Side-chain replacements in a nanobody against a Bacillota multidrug transporter

Target, a multidrug transporter from Bacillota (possibly a single domain of it): MEDGRFTKQDWKLFKEKLSGWQEAYMDKLNREYMEILNGEGNPSDKFWHLEKRIKTDKRSPGVQLQLTRTDMVWNIIALINNEVISLEDLNGFSDTLKETVDRILA

Starting nanobody (numbered sequentially along the chain, as is the target): QVQLQESGGGLVQAGGSLRLSCAASAAVSSMIIYGWYRQAPGKERAAAAAASKRGNTDAADSVKGRFTISRDNAKNTVYLQMNSLKPEDTAVYYCAALYRRPPATIYWGQGTQVTVSS

Predicted complex (target, then binder):
Amino acid sequence: MEDGRFTKQDWKLFKEKLSGWQEAYMDKLNREYMEILNGEGNPSDKFWHLEKRIKTDKRSPGVQLQLTRTDMVWNIIALINNEVISLEDLNGFSDTLKETVDRILA
Amino acid sequence: QVQLQESGGGLVQAGGSLRLSCAASAAVSSMIIYGWYRQAPGKERAAAAAASKRGNTDAADSVKGRFTISRDNAKNTVYLQMNSLKPEDTAVYYCAALYRRPPATIYWGQGTQVTVSS
């Protein structure tokens, strides 16, 4: 929001945590990809299934995200909605930010 | 891919009103957050007004009481009603939305210019 309602410390903390959240999410994705390759089916079906998954998953905020301060809350909502993080991952953020996220997701 | 297309921008005198429209290619009833960002000359793009799926609204102090967000599910459109416009409201206004379905990225319109003359 234009009025600077969320603190500079929230923005600093978001930037510090994002890489760890994305690494954990991509670790989960990599395990899912291994299941595709290890499963039943033709090698070509597995190859194209994996290609389709990667093409889709690379668009997730858990894989790549444009960092702008003014989009922080919407990006947090996107991360929660994509199950990259949960509400408890917001521990340490300001009460104002946590309350805003809770209200939007309710 | 979701597309958002704004319309309704233009030149208006201070104290006047405008209504911006945002047509969406996916159901607006599926938006978790929808709203309007604006970018004034020399400033970063930032949210002016937003609403949640359940109707909770949020607005910058500079526009509170003057800007109202709504949506029409049948027309698949999001609206911004802007009243009591000031020269400081001069900006490019962008429709923005976040959908529930993965991949949930923020979708942006191309923007519409609003110019408020004194």
């Amino acid at each position: 929001m234009e009025d600077g309602r969320f603190t500079k410390q929230d923005w600093k903390l978001f930037k510090e945590k994002l890489s760890g959240w994305q690494e954990a999410y991509m670790d989960k994705l990599n395990r899912e990809y291994m299941e595709i390759l290890n499963g039943e089916g033709n090698p070509s079906d597995k190859f194209w299934h994996l290609e389709k998954r990667i093409k889709t998953d690379k668009r997730s905020p858990g894989v790549q995200l444009q960092l702008t301060r003014t989009d922080m809350v919407w990006n947090i909502i996107a991360l929660i909605n994509n199950e990259v993080i949960s509400l408890e991952d917001l521990n340490g953020f300001s009460d104002t930010l946590k309350e805003t996220v809770d209200r939007i997701l309710a | 891919q979701v597309q958002l297309q704004e319309s309704g921008g233009g030149l208006v005198q201070a104290g006047g009103s405008l209504r911006l429209s945002c047509a969406a290619s996916a159901a607006v009833s599926s938006m978790i957050i929808y709203g309007w960002y604006r970018q004034a000359p020399g400033k970063e793009r930032a949210a002016a007004a937003a609403a949640s799926k359940r109707g909770n609204t949020d607005a910058a102090d500079s526009v509170k009481g003057r800007f109202t967000i709504s949506r029409d599910n049948a027309k698949n459109t999001v609206y911004l009603q802007m009243n009591s416009l000031k020269p400081e409201d001069t900006a490019v206004y962008y429709c923005a939305a976040l959908y529930r379905r993965p991949p949930a990225t923020i979708y942006w319109g191309q923007g519409t210019q609003v110019t408020v003359s004194s």

All structures and binding effects described here come from computation rather than measurement.

(1) N56D + R100L gave a poorer predicted binder than the starting design. In CDR2, N56 had rested against target R103, whereas D56 only grazed it despite their opposite charges. In CDR3, the backbone hydrogen bond from position 100 to target N81 disappeared. Framework R45 gained a salt bridge to target D71, but framework R38 and A46 lost their hold on target E2. Either replacement could have been responsible, and neither was kept.

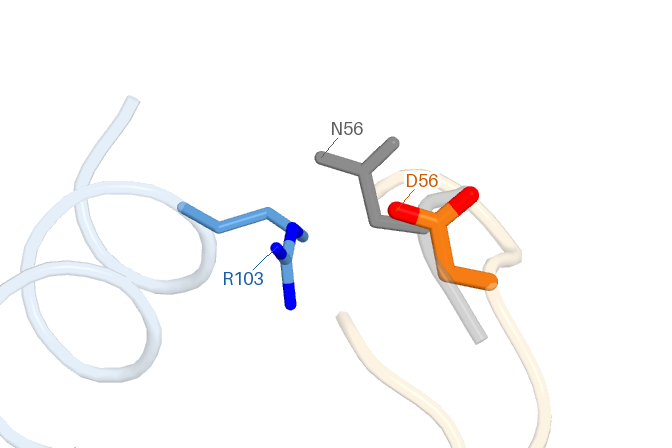
N56D beside target R103, with the old side chain in gray, the new one in orange and target residues in blue. In every panel, a dashed line is a polar contact in that particular model; only those that persist from model to model count as bonds in the text.

(2) With Y34N + Y107V, the nanobody was neither a better nor a poorer predicted binder. Position 34 in CDR1 lay at the fringe of target W74 as either tyrosine or asparagine, and position 107 in CDR3 had no lasting contact with the target before or after. Neither aromatic ring appeared to contribute much. The starting design remained the running best.

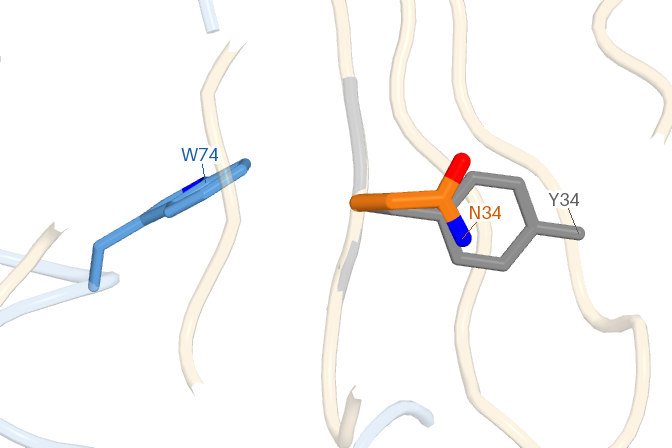
Y34N and the neighboring target residue W74.

(3) G35V made the nanobody a poorer predicted binder and was dropped. G35 in CDR1 had only slight contact with target W74, and with valine there the complex could not be modelled reliably. Glycine has no side chain, so it may leave room that the large indole ring of the tryptophan needs.

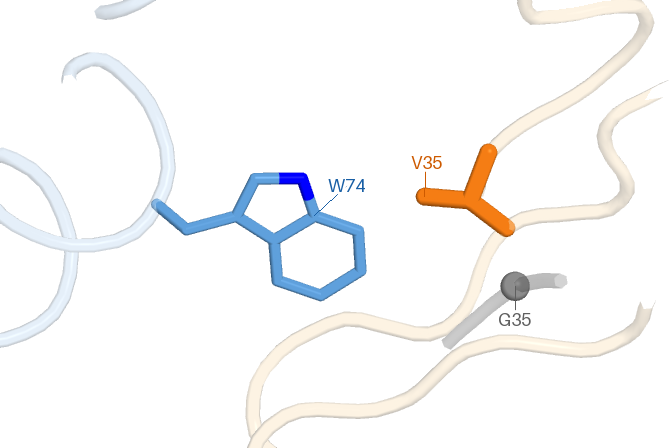
G35V shown with target W74.

(4) G35S produced a much poorer predicted binder and was set aside. The small, polar serine, like the hydrophobic valine, left the nanobody without a dependable placement on the target. This suggested that position 35 had little tolerance for a side chain, because of either crowding near target W74 or a need for glycine's backbone freedom.

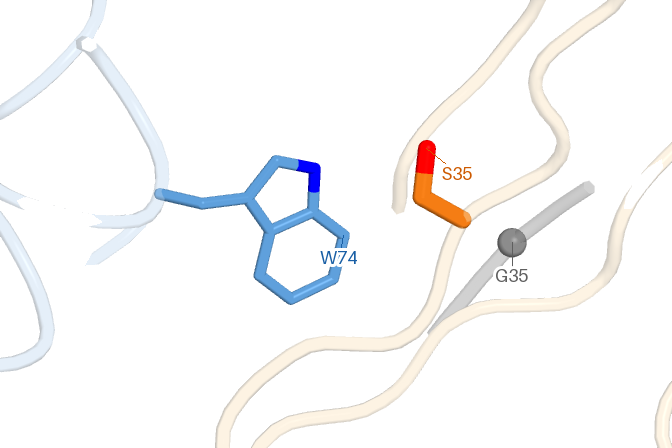
G35S shown with target W74.

(5) The variant S52R + I106T was a much poorer predicted binder, and the running best stood. S52 in CDR2 had lain against target I104, and I106 in CDR3 against target W74. No reliable complex emerged. A long, positive arginine may fit badly near target R103, and threonine offers the tryptophan less hydrocarbon surface than isoleucine, but the two effects could not be separated.

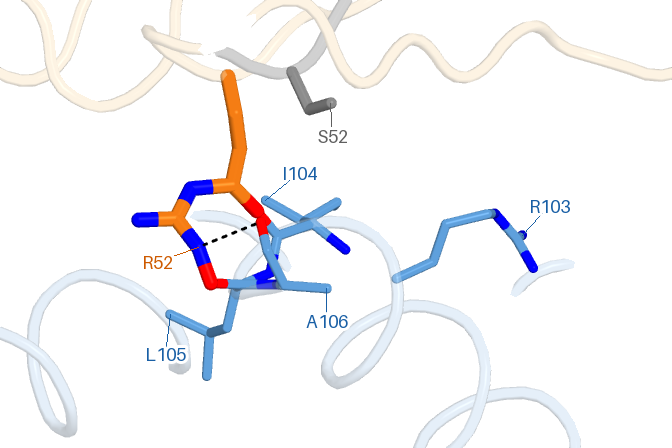
S52R among target R103, I104, L105 and A106.

(6) A much poorer predicted binder resulted from I33G + P102Y, which was discarded. I33 in CDR1 had reached across a hydrophobic patch formed by target W74, I77 and I104, while P102 in CDR3 merely brushed target N82. The variant could not be placed with confidence. Stripping the side chain from position 33 was a plausible cause, although losing the proline could also have altered the CDR3 loop.

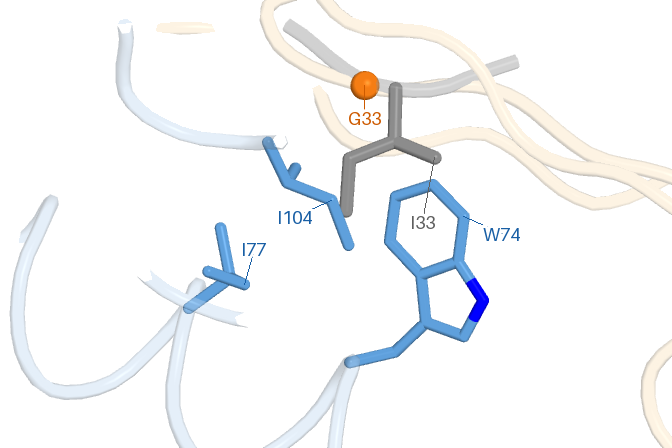
I33G with target W74, I77 and I104.

(7) D58I yielded a poorer predicted binder and was not retained. D58 in CDR2 had touched target M1 and formed a salt bridge with target R5. Isoleucine gave up both for contact with target I104. The framework contacts also changed: Y37 gained a hydrogen bond to the backbone of target T70 and E44 a salt bridge to target R69, while R38 and A46 lost packing. Reaching the hydrophobic patch apparently did not make up for releasing the target's N-terminal segment.

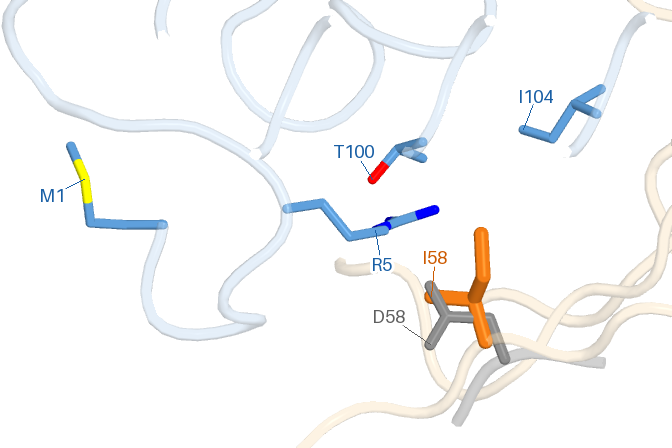
D58I with target M1, R5, T100 and I104.

(8) A104S + T105R, both in CDR3, left the nanobody a comparable predicted binder. A104 had used its backbone to hydrogen-bond to target N82, and S104 bonded to target N81 instead. T105 had made no persistent contact, whereas R105 brought a positive charge near target R59. Among the framework changes, R45 gained a salt bridge to target D71 and R38 lost one to target E2. Gains and penalties may have cancelled, and the pair was not carried forward.

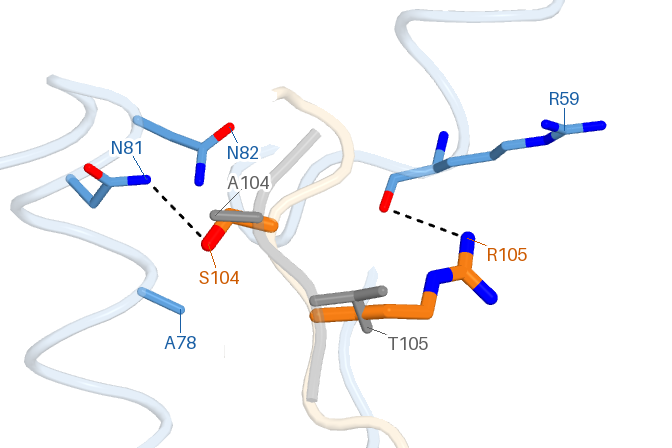
A104S + T105R near target R59, A78, N81 and N82.

(9) After L98M, the design was about as good a predicted binder as before. L98 in CDR3 had sat against target I77 and A78, and the longer methionine kept these contacts while extending to target W74. Binder D58 gained a salt bridge to target R103, but binder I33 lost contact with target I77. Hydrophobic contact seemed to have been redistributed more than improved, and leucine stayed.

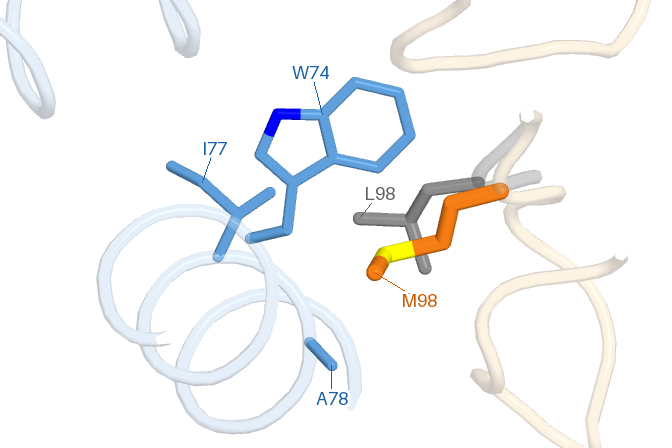
L98M against target W74, I77 and A78.

(10) Y34R led to a much poorer predicted binder and was rejected. The tyrosine had scarcely reached target W74, yet with arginine no trustworthy complex was obtained. Since asparagine had been tolerated here in variant 2, loss of the ring was an unlikely explanation. A charged side chain may disturb this part of the nanobody, although the contacts did not show how.

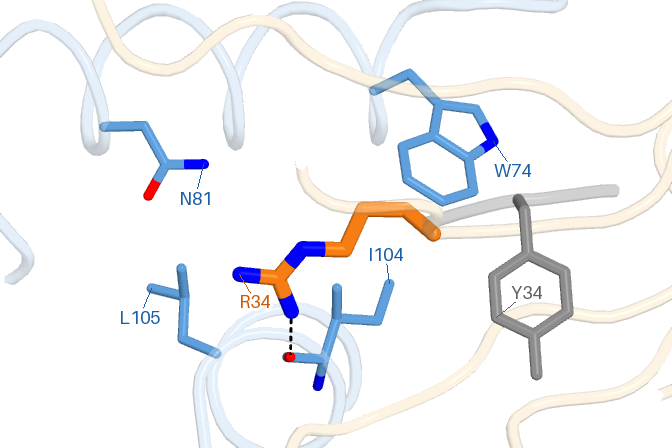
Y34R with target W74, N81, I104 and L105.

(11) S52D + A104S gave a better predicted binder and became the running best. In CDR3, S104 preserved the backbone hydrogen bond to target N82 and also pressed against and hydrogen-bonded to target N81. In CDR2, D52 touched target I104 more lightly than serine had and came within marginal reach of target R103, whose charge may suit an aspartate. Framework Y37 engaged target T70, including its backbone, while binder I32 loosened from target N81 and binder R38 from target E2. A104S had also been present in the neutral variant 8, and neither replacement was tested alone, so the gain belonged to the pair.

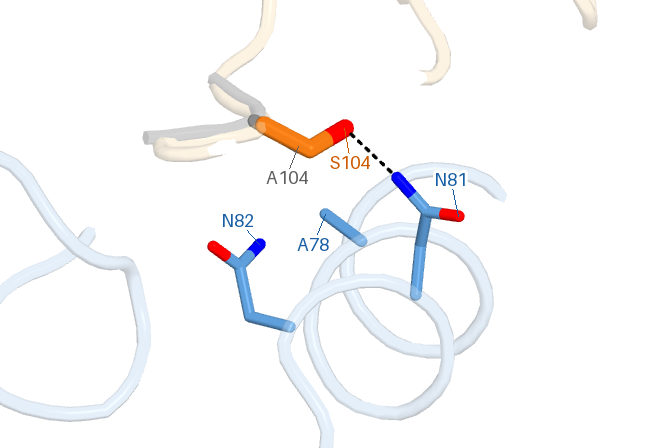
A104S with target A78, N81 and N82.

(12) L98M, applied to the new running best, made it a poorer predicted binder and was not kept. As in variant 9, methionine added target W74 to leucine's contacts with target I77 and A78. The contacts did not explain the decline. In neither background did the longer, more flexible side chain offer an advantage.

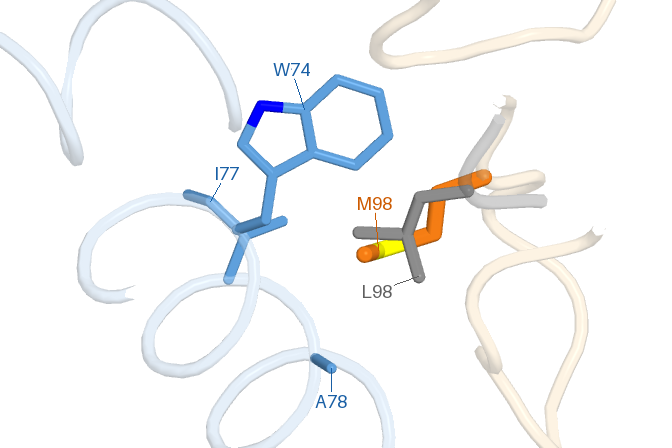
L98M with target W74, I77 and A78.

(13) With I33L + D58Y, the nanobody was a better predicted binder, and both replacements were carried forward. L33 retained the contacts with target W74 and I104 and added target M1, while binder L98 now also met target W74. In the running best, D58 had paired with target R5 but lay near the similarly charged target E2. Tyrosine removed both charge interactions and rested against target M1. The salt bridge thus appeared dispensable, and a ring may serve this site better than the isoleucine of variant 7, although the contribution of I33L was not separated.

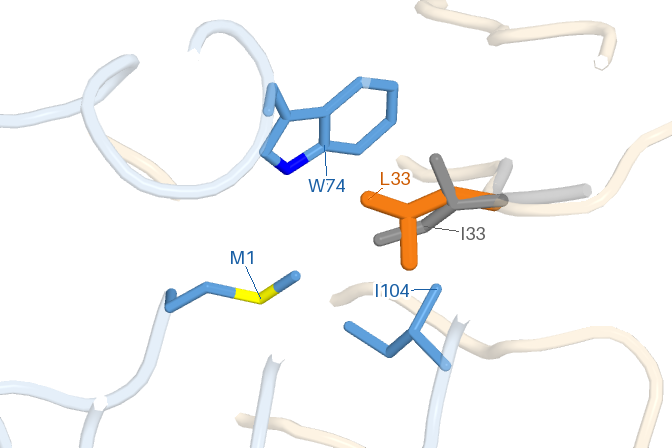
I33L with target M1, W74 and I104.

(14) P103L resulted in a poorer predicted binder, so proline stayed. P103 in CDR3 had leaned on target R59, whereas leucine found no stable partner. Binder S104 lost its hydrogen bond and packing with target N81, and binder L98 its contact with target W74. New contacts from binder I32, K53 and Y58 did not compensate. The rigid proline probably helped to hold CDR3 in a shape that presented its neighbors to the target.

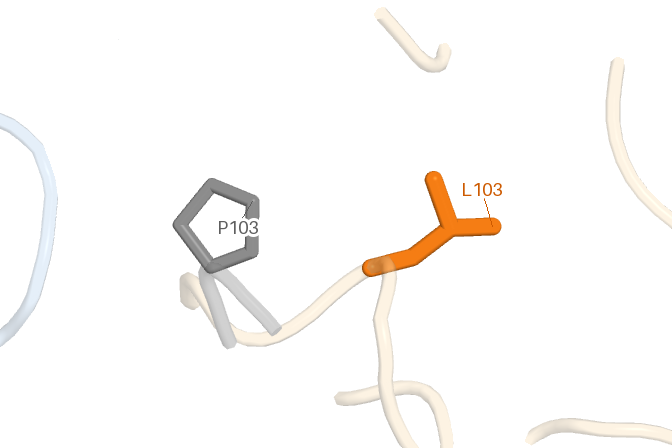
P103L, with the previous binder overlaid on the new pose and no target residue near enough to be drawn.

(15) The variant Y34D + G35N was a much poorer predicted binder and was abandoned. Both CDR1 positions had been at the edge of target W74, and the altered nanobody had no reliable bound arrangement. The result agreed with the earlier setbacks from a charge at position 34 and from a side chain at position 35, so either change might have sufficed.

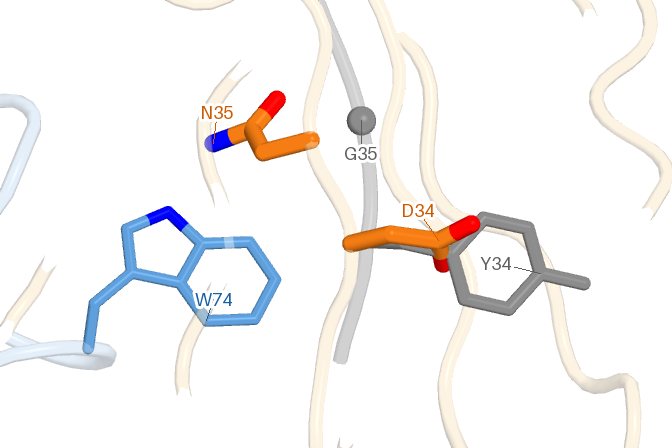
Y34D + G35N beside target W74.

(16) I32T made a better predicted binder, which took over as the running best. I32 in CDR1 had only skimmed target I77, N81 and I104, and threonine did the same while also approaching target L105. Elsewhere, binder N56 settled against target R103 and binder P103 against target T56, although framework K64 came near the positive target R5. The contacts at position 32 did not themselves explain the gain. A smaller, more polar residue at the rim may have let the loops seat more closely.

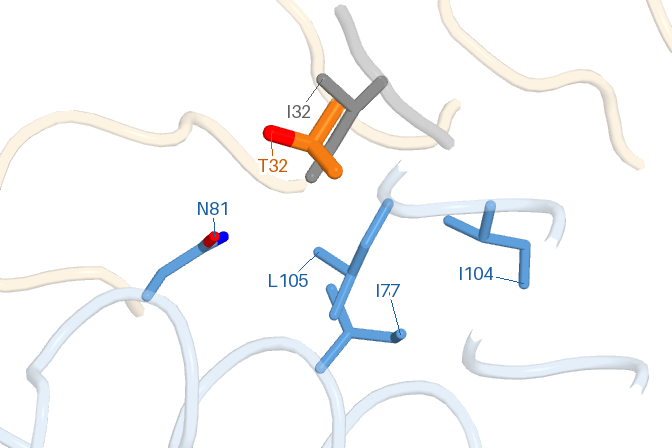
I32T with target I77, N81, I104 and L105.

(17) A much poorer predicted binder came from Y99L + P103E, and neither CDR3 replacement was kept. Y99 had lightly touched target N81, and L99 made a backbone hydrogen bond to it, while binder T32 also bonded to that asparagine. However, P103 had fitted against target T56, R59 and S60, whereas glutamate only skirted target T56 and N82 and formed no salt bridge with target R59. Binder N56 and R100 also lost packing. Together with variant 14, this pointed to the missing proline, though Y99L may have contributed.

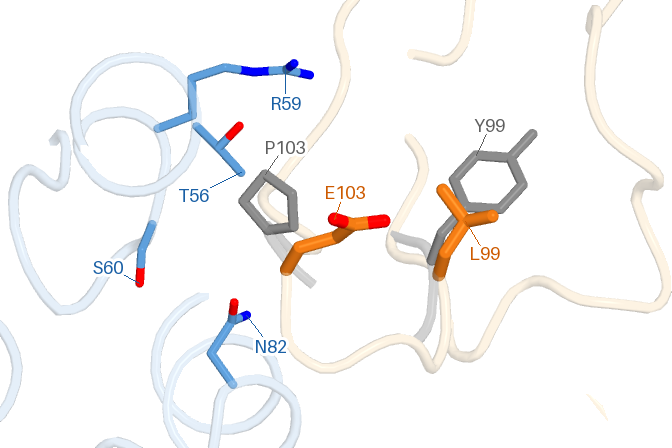
Y99L + P103E near target T56, R59, S60 and N82.

(18) Y58K gave a poorer predicted binder and was not adopted. In the running best, the tyrosine spanned target M1 and I104. Lysine kept only the methionine contact and placed its positive charge near target R5. CDR2 neighbors D52, R54 and N56 lost packing against target I104, A106 and R103, respectively, although binder K53 gained a hydrogen bond to the backbone of target A106. Charge repulsion and the loss of the broad ring probably loosened the loop's fit.

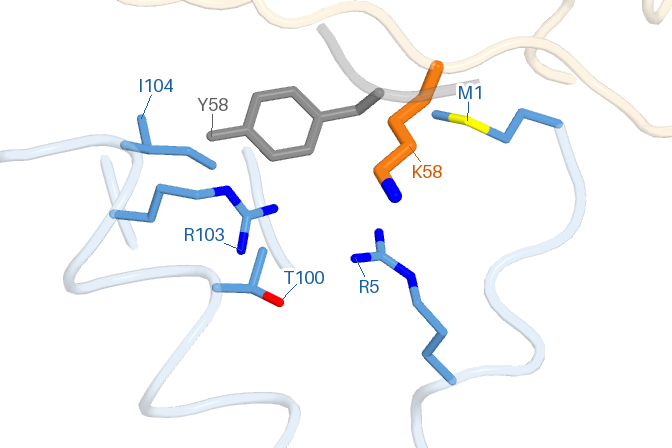
Y58K with target M1, R5, T100, R103 and I104.

(19) With S104N, the design was a much poorer predicted binder, and serine was retained. S104 had engaged both target N81 and N82. Asparagine kept the backbone bond to target N82 and added another hydrogen bond to it, but left target N81. Binder R100 also withdrew from target N81, and binder P103 from target R59. Since alanine and serine had both been accommodated, the larger side chain probably displaced this stretch of CDR3.

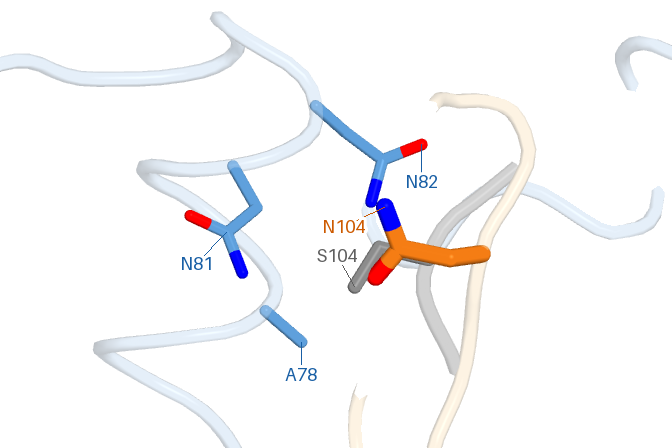
S104N with target A78, N81 and N82.

The best design overall was variant 16, which carried I32T + I33L + S52D + D58Y + A104S. It was a much better predicted binder than the starting design, and its interface was modelled with confidence.

Final nanobody: QVQLQESGGGLVQAGGSLRLSCAASAAVSSMTLYGWYRQAPGKERAAAAAADKRGNTYAADSVKGRFTISRDNAKNTVYLQMNSLKPEDTAVYYCAALYRRPPSTIYWGQGTQVTVSS

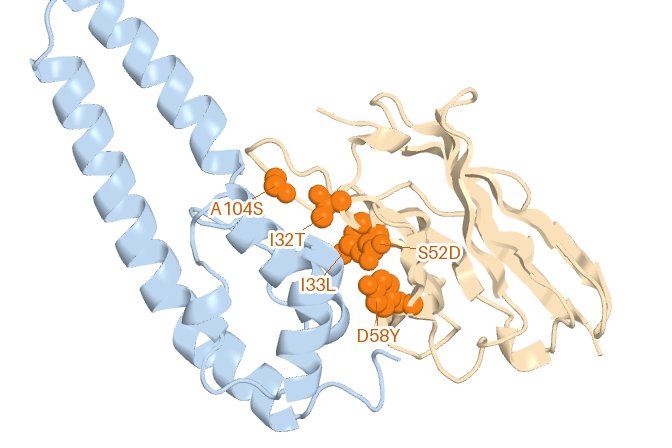
The final complex, with the target in pale blue, the binder in pale orange and the side chains that differ from the start as orange spheres.

The predictions favored hydrophobic cover for the helical patch formed by target W74, I77, A78 and I104. Binder L33, Y37, A96, L98 and I106 surrounded the tryptophan, and framework Y37 also hydrogen-bonded to it and to the backbone of target T70. Glycine was preferred at binder position 35, an uncharged residue at 34, and threonine over isoleucine at 32. Methionine at 98 offered nothing over leucine.

In CDR3, the predictions favored proline at 103, lying against target T56, R59 and S60, and a small residue at 104, where serine could bond to both target N81 and N82. Binder R100 gave further contact with target N81. In CDR2, the favored arrangement had an uncharged aromatic ring at 58 bridging target M1 and I104, with binder A59 pairing backbone to backbone with target M1. Binder D52, R54 and N56 lined the target's C-terminal end at I104, A106 and R103.

The predictions disfavored any side chain tried at binder position 35, charge at 34, removal of the proline at 103, a larger residue at 104, and isoleucine or lysine at 58. Glycine at 33, arginine at 52 and threonine at 106 were also suspect, though each was tested only in a pair. New salt bridges and hydrogen bonds did not reliably improve predicted binding, particularly when the surrounding packing was lost.